Nanobody design against a Poales UDP-glycosyltransferase 83A1-like protein

This site on the UDP-glycosyltransferase 83A1-like protein from Poales poses a mixed chemical problem. A binder has to cover hydrophobic side chains on helices and strands, accommodate the charged residues among them, and fit against a loop rich in glycine and proline. Every structure and binding outcome here comes from computation, not experiment.

Target sequence: MAAPHVLALPFPAQGHVIPLMQLSHRLVEHGVEVTFVNTEANHALELDAMPADGAGRPPLDGIHLVGVPDGLADGDDRKDIGKLVDALPRHMPGCLEELVRRVEASGGTKISWLIADQGMGWAFEVANKLGIRAACF

Starting nanobody: EVQLVESGGGLVQAGGSLGLSCSASGLLFDFVIMGWYRQAPGKQREFVARITSSGRIKYADTVKGRFTISRDNAKNTVYLQMNSLKPEDTAVYYCSSIPFYGFAYWGQGTLVTVSS

Modelled complex:
Amino acid sequence: MAAPHVLALPFPAQGHVIPLMQLSHRLVEHGVEVTFVNTEANHALELDAMPADGAGRPPLDGIHLVGVPDGLADGDDRKDIGKLVDALPRHMPGCLEELVRRVEASGGTKISWLIADQGMGWAFEVANKLGIRAACF
Amino acid sequence: EVQLVESGGGLVQAGGSLGLSCSASGLLFDFVIMGWYRQAPGKQREFVARITSSGRIKYADTVKGRFTISRDNAKNTVYLQMNSLKPEDTAVYYCSSIPFYGFAYWGQGTLVTVSS
Repeated sequence: MAAPHVLALPFPAQGHVIPLMQLSHRLVEHGVEVTFVNTEANHALELDAMPADGAGRPPLDGIHLVGVPDGLADGDDRKDIGKLVDALPRHMPGCLEELVRRVEASGGTKISWLIADQGMGWAFEVANKLGIRAACF
Repeated sequence: EVQLVESGGGLVQAGGSLGLSCSASGLLFDFVIMGWYRQAPGKQREFVARITSSGRIKYADTVKGRFTISRDNAKNTVYLQMNSLKPEDTAVYYCSSIPFYGFAYWGQGTLVTVSS
């Protein structure tokens, strides 16, 4: 039947994102579909660091990379963990709910699991509200 | 499968204008950052402009004030309006979505030639 579809939610700091992306690649290799959440602020930093010659390549089929706002202003220091921890649970839940509904409306496999970084514990309430299962990473 | 298809390229005289568009499919378009890059003959591909899903825009210094990026989420399309074109704007223009960590989606490109 339909393959499972996971929403992957890292804490949006450098040391937290790559391990969950590595897990996401292994999940896709086992037939799991993954929507992987980045923040728009991280994307801007990655643009500045990306080689201009197109070194980037598409992720494996089955990984869907998406970006949402983190709720901080452009000038806010994303290395200030306290500000980030405070802002994420106020602003990101609504964006994630919209994302889950948008994926469902697209006619693809519904998101049935959340895998969230331990620092994103607020997301378990979002999962419960949407009726999806959750695991801590 | 993600597909990005650019159109609108062509030959234009210096000082002229040209509008590019990029039709996207296979993306959750209203949750991705879209951008334009260009590659002149013999040069590396370079950043031109990007627009976030929330509408925040950044331009390369070389195009500020001349180029305008916009998006239409209902049509899954990103645009680049290019005004006051110069011969050094001659390049293949690529539509992109570059979400993070070395991953990127690229179109096949559309050629813009600016003659003096």

Numbering is sequential along each chain and follows no antibody scheme. In the starting design, CDR1 rests on the target's Val66 and a neighboring helix, CDR2 faces its acidic Glu40, Asp48 and Asp74, and CDR3 spreads over its His43, Leu65 and the loop around Arg57. Each candidate is made from the baseline, the best design so far, and compared with it.

The binder with L28M/D30T/R50H/S53F should bind the target much less avidly than the baseline. Before the change, binder Asp30 forms a salt bridge with target Arg102 and binder Ser53 hydrogen-bonds to target Glu40, while the binder's Leu28 and Arg50 cover hydrophobic side chains. The mutant cannot be placed reliably, so the loss cannot be traced to any one of these interactions.

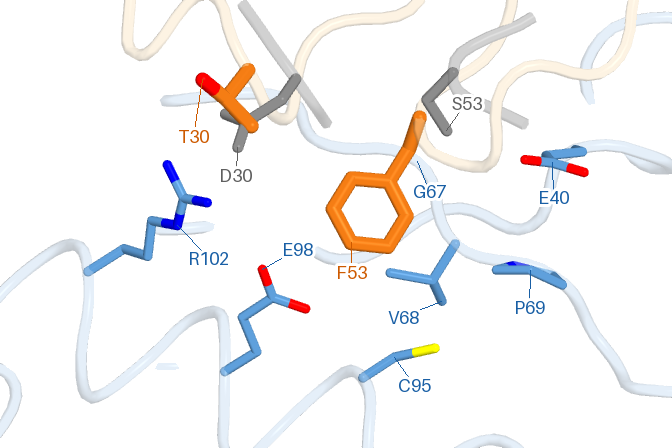
S53F and D30T near target Glu40, Pro69 and Arg102, with old side chains gray, new ones orange and target residues blue. In every panel, a dashed line is a polar contact in that particular model; the description keeps to bonds found in a majority of the models.

It seems that F31L/I98V/P99D, placed in the baseline, is strongly unfavorable to predicted binding. Binder Phe31 originally lies against the target's Val66, Val68, Glu98, Leu99 and Arg102. Leucine may fill that space less well, and the other mutations trim or charge side chains beside target Leu47 and Leu65. With no dependable model of the new complex, these remain guesses.

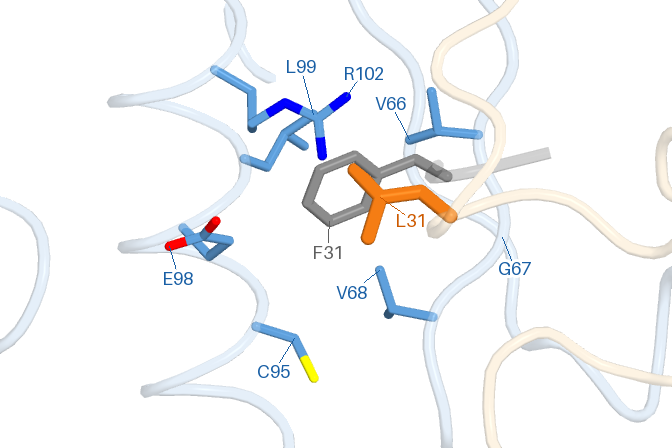
F31L beside target Val66, Val68, Leu99 and Arg102.

T52G/A104N/Y105W is predicted to be unfavorable for binding. In the baseline, binder Ala104 pairs its backbone with target Arg57, binder Tyr105 lies on target Pro58 and Pro59, and binder Thr52 only grazes target Glu40. Larger side chains might disturb the fit along the loop, but the mutant's position is too uncertain to tell.

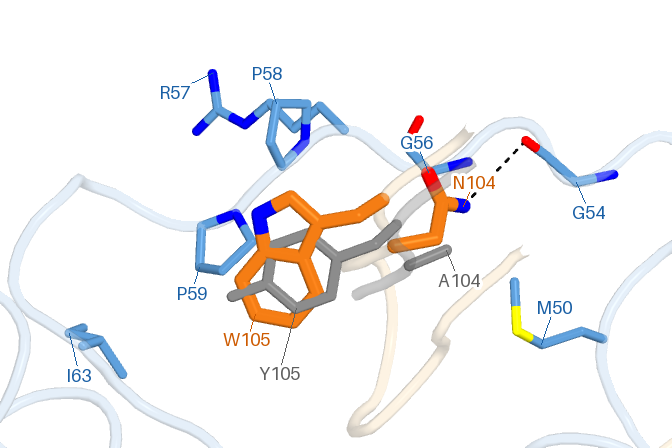
A104N and Y105W along target Gly56, Arg57, Pro58 and Pro59.

Flag on P99D/F100Y/F103L/A104K: a predicted affinity loss. Binder Phe100 starts out among the target's Val17, Met21, Phe36 and Leu65, with binder Phe103 nearby on target Met21, Pro59 and Leu65. Adding a hydroxyl and charges around this oily region could be costly, although no trustworthy arrangement emerges to confirm it.

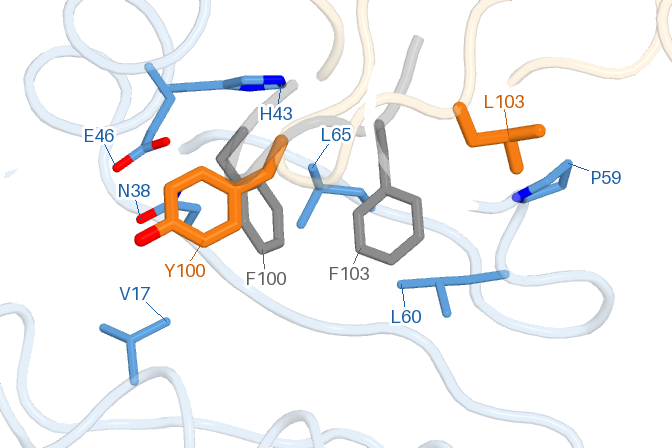
F100Y and F103L with target Val17, His43, Pro59 and Leu65.

The binder with L28D/F100I/Y101N is expected to bind far less avidly than the baseline. The mutations put a charge where binder Leu28 covers target Val66 and Val103, and remove the CDR3 rings that touch target Val17 and Glu46. Lost hydrophobic coverage is a plausible cause, but the new contacts are unresolved.

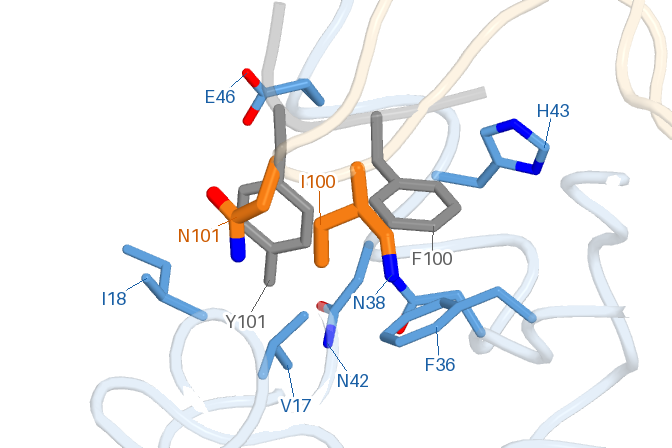
F100I and Y101N near target Val17, Ile18, Phe36 and Glu46.

In the baseline, L28V/Y101V/Y105N seems highly unfavorable to modelled binding. Each mutation shrinks a side chain in contact with the target, respectively at its Val66, Glu46 and Pro58. Smaller residues may not reach these surfaces, though the model settles on no clear binding mode.

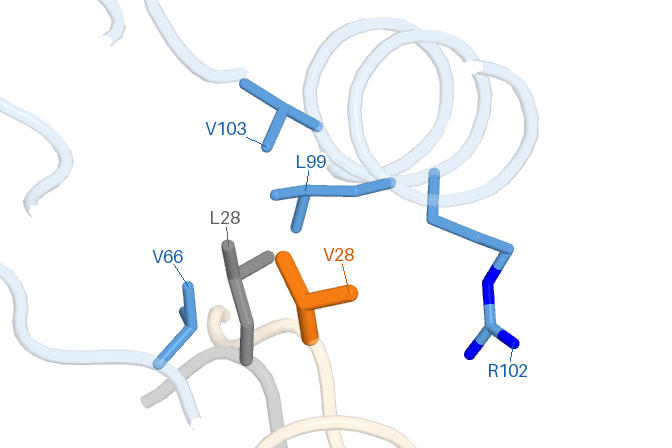
L28V beside target Val66, Leu99, Arg102 and Val103.

R50L/S54A/A104P is computed to be very unfavorable for binding. Alanine removes the hydroxyl that binder Ser54 offers target Glu40. Proline has no amide hydrogen and restricts the backbone, which could upset the pairing of binder residue 104 with target Arg57. Both are inferences from chemistry, since the mutant's placement is unreliable. The starting design remains the baseline.

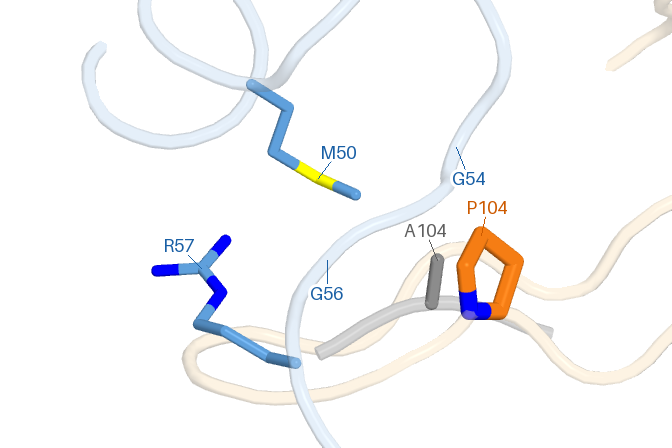
A104P near target Met50, Gly54, Gly56 and Arg57.

Flag on I33F/R56T/F103Y: a predicted affinity gain. Where binder Ile33 touches only target His43, phenylalanine spreads across the target's Glu40, His43, Ala44 and Leu47. Binder Tyr103 keeps the old ring's contacts and adds a hydrogen bond to target His25. These additions apparently outweigh losing the salt bridge from binder Arg56 to target Asp74, though their shares cannot be separated. All three mutations enter the baseline.

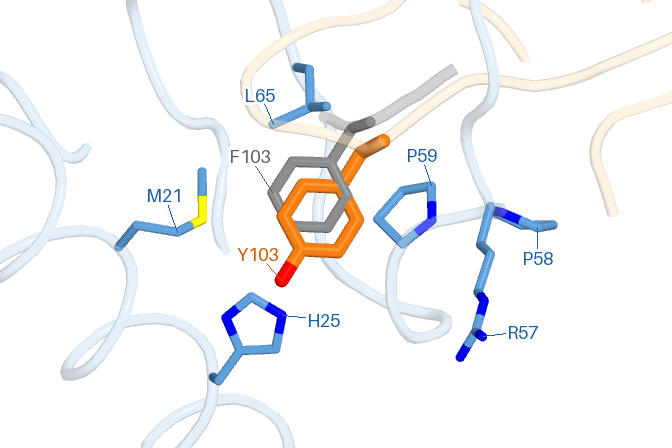
F103Y with target Met21, His25, Pro59 and Leu65.

The binder with S53L/T56R/P99L should, by prediction, bind more avidly than this baseline. Binder Leu53 trades serine's hydrogen bonds for packing against the target's Glu40, Gly67, Val68 and Pro69. Restored Arg56 bridges to target Glu40 and Asp74, where threonine has no lasting contact. Binder Leu99 lies on target Pro59 and Leu65, whereas the baseline's proline meets target His43 and Leu47. Nonpolar coverage and charge pairing may both contribute, and all three mutations carry forward.

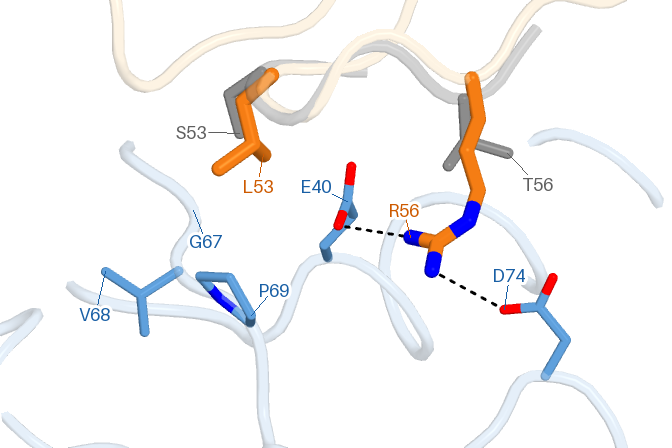
S53L and T56R with target Glu40, Val68, Pro69 and Asp74.

It seems that D30S/T52S/I98D/A104S, placed in the baseline, is favorable to predicted binding. The contacts do not readily explain why. Binder Ser30 gives up the salt bridge to target Arg102, and binder Asp98 keeps isoleucine's contacts with target His43 and Leu47 but loses Met50 and Gly54. The binder's Ser52 and Ser104 preserve their predecessors' interactions. Elsewhere, binder Leu28 gains packing on target Arg102, as does framework Phe47 on target Ala52, perhaps through a small shift in seating. All four mutations join the baseline.

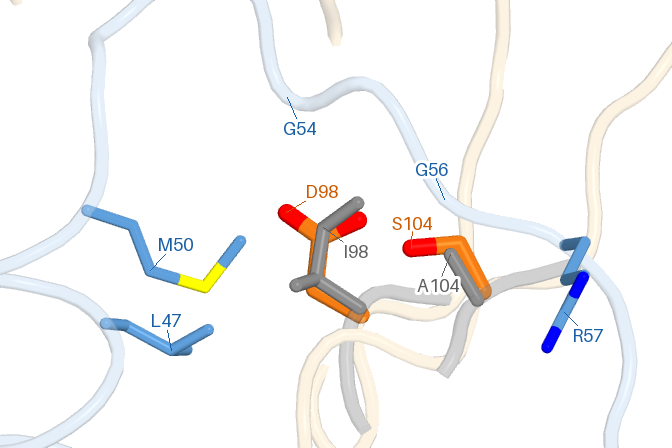
I98D and A104S near target Leu47, Met50, Gly56 and Arg57.

F100Q/Y101V/G102W is predicted to be strongly unfavorable for binding. Binder Gln100 hydrogen-bonds to target Asn38 but loses the ring's packing against target Phe36 and His43. Binder Val101 lacks tyrosine's hydrogen bond to the backbone of target Ile18. The new Trp102 takes over the tyrosine's packing on target Ile18 and Met21, yet this rearrangement appears a poor substitute for the original aromatic pair.

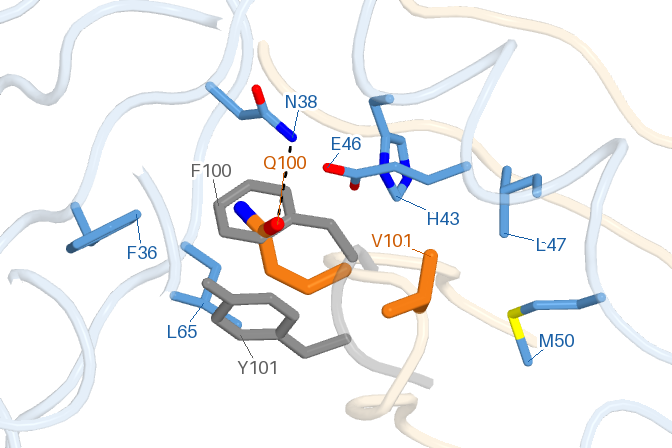
F100Q and Y101V with target Phe36, Asn38, His43 and Glu46.

Flag on R50L/S52Q/Y105N: a large predicted affinity loss. Binder Leu50 still touches target Leu47 but cannot reproduce arginine's salt bridge to target Asp48. Binder Gln52 loses serine's hydrogen bond to target Glu40, and binder Asn105 reaches target Pro59 but no longer Pro58. The likely cost is fewer partners for the target's acids and less cover for its prolines.

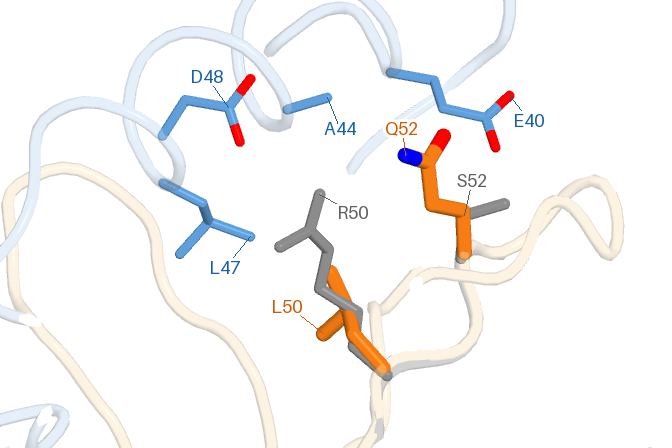
R50L and S52Q facing target Glu40, Ala44, Leu47 and Asp48.

The binder with V32A/F100W/G102R is expected to bind much less avidly than the baseline. Binder Trp100 picks up target Glu46 but loses Phe36, while binder Arg102 adds contacts with target Met50 and Arg57. Binder residue 32 contributes little directly in either form. Farther off, binder Leu28 leaves target Val66 and Val103, suggesting that a bulkier CDR3 may shift the whole nanobody.

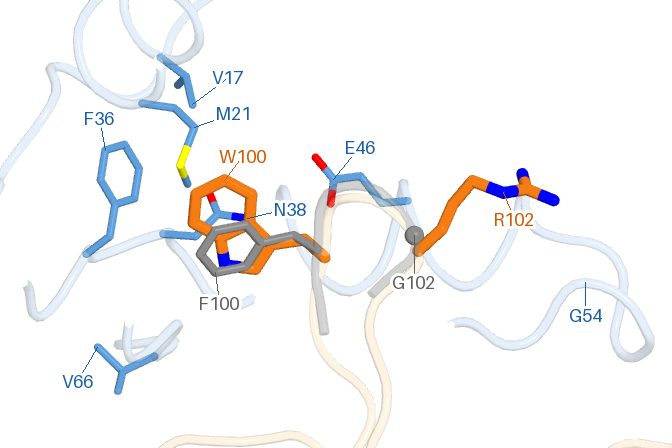
F100W and G102R near target Met21, Phe36, Asn38 and Glu46.

Placed in the baseline, S52A/S54K/S104W appears very unfavorable to computed binding. The binder's Ser52 and Ser54 both lose their side-chain hydrogen bonds to target Glu40, and the lysine forms no salt bridge in exchange. Binder Trp104 adds packing on target Leu47 and Met50, but framework Tyr37 and Arg45 lose their contacts around target Asp53. The extra bulk apparently cannot pay for these losses.

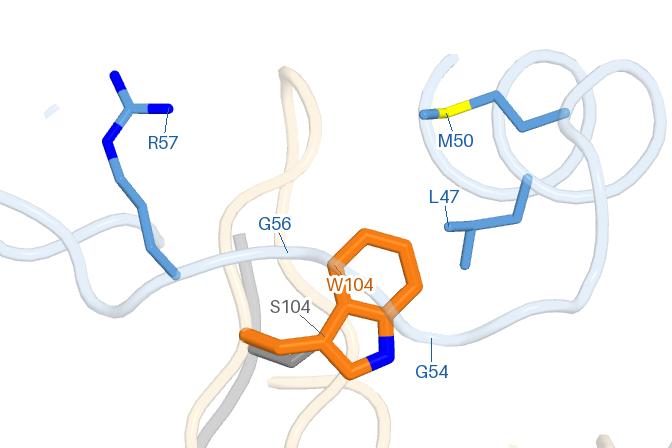
S104W beside target Leu47, Met50, Gly56 and Arg57.

L99R/F100M/Y105M is modelled as highly unfavorable for binding. Binder Arg99 keeps leucine's contacts with target Pro59 and Leu65 but brings a charge to that nonpolar surface. Binder Met100 loses target Phe36, and binder Met105 loses target Pro58. Flexible hydrophobic chains seem unable to replace the flat rings, though the arginine may share the blame.

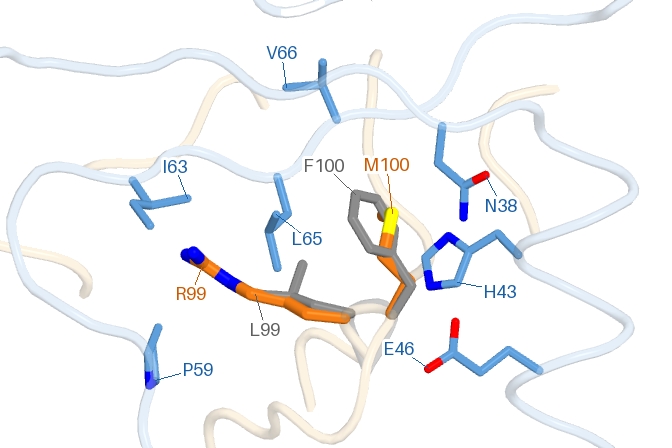
F100M and L99R with target Asn38, His43, Pro59 and Leu65.

Flag on L28N/F31L/Y103V: a steep drop in predicted affinity. In the baseline, the binder's Leu28 and Phe31 jointly cover target Val66 and the helix around Arg102, while binder Tyr103 spans target Pro58, Pro59 and Leu65. Smaller or more polar side chains could weaken both patches, but the mutant has no credible bound structure to check.

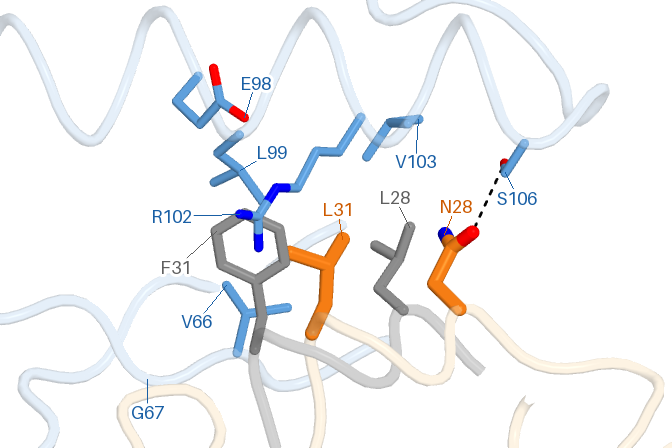
F31L and L28N near target Val66, Leu99, Arg102 and Val103.

The binder with F31T/R50Y/D98M/G102Y is predicted to bind far less avidly than the baseline. Binder Thr31 retains target Val66 and the backbone bond to Gly67 but loses the target's Glu98, Leu99 and Arg102, and binder Leu28 slips off target Val66 and Val103. Binder Tyr50 replaces the salt bridge to target Asp48 with a hydrogen bond. Binder Met98 keeps aspartate's contacts, and the packing that binder Tyr102 adds on target Glu46 and Met50 seems too little to compensate.

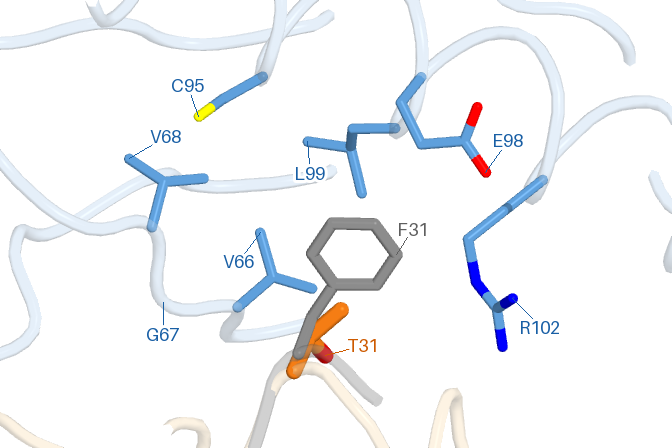
F31T beside target Val66, Gly67, Glu98, Leu99 and Arg102.

The best design overall carries D30S/I33F/T52S/S53L/I98D/P99L/F103Y/A104S. It is predicted to bind far better than the start, and its interface is modelled with confidence.

Final nanobody: EVQLVESGGGLVQAGGSLGLSCSASGLLFSFVFMGWYRQAPGKQREFVARISLSGRIKYADTVKGRFTISRDNAKNTVYLQMNSLKPEDTAVYYCSSDLFYGYSYWGQGTLVTVSS

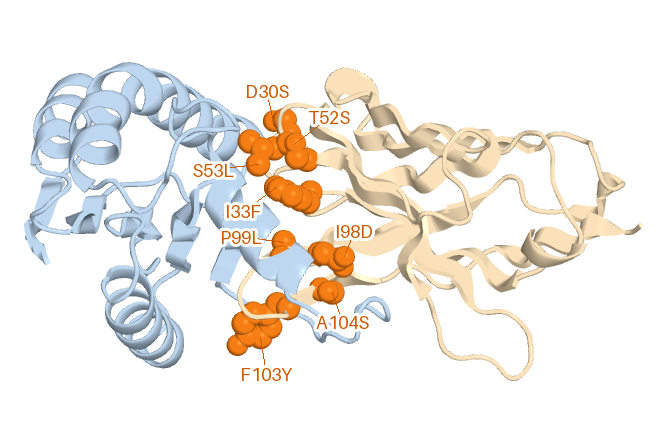
The final complex, with the target pale blue, the binder pale orange and side chains that differ from the start as orange spheres.

The predictions favor a binder that covers this target's nonpolar patches with rings and leucines, although every mutation is tested in company and individual roles are inferred. In CDR1, that means Leu28 and Phe31 over target Val66 and the adjacent helix, and Phe33 along target His43 and Leu47. In CDR3, it means Leu99 on target Leu65, Phe100 reaching target Phe36, Tyr101 at target Ile18, and Tyr103 and Tyr105 on the target's Pro58 and Pro59. A small residue at binder position 104 suits backbone pairing with target Arg57.

The target's acids favor hydrogen-bond donors and positive charges from CDR2: Ser52 and Ser54 for target Glu40, Arg56 for target Glu40 and Asp74, and Arg50 and Lys58 for target Asp48. Binder Leu53 supplies packing alongside, while the salt bridge from binder position 30 appears dispensable. The predictions discourage replacing the binder's contacting rings with smaller or flexible side chains, removing Arg50 or the hydroxyls at 52 and 54, and adding bulk at 100, 102 or 104, even where that bulk makes new contacts.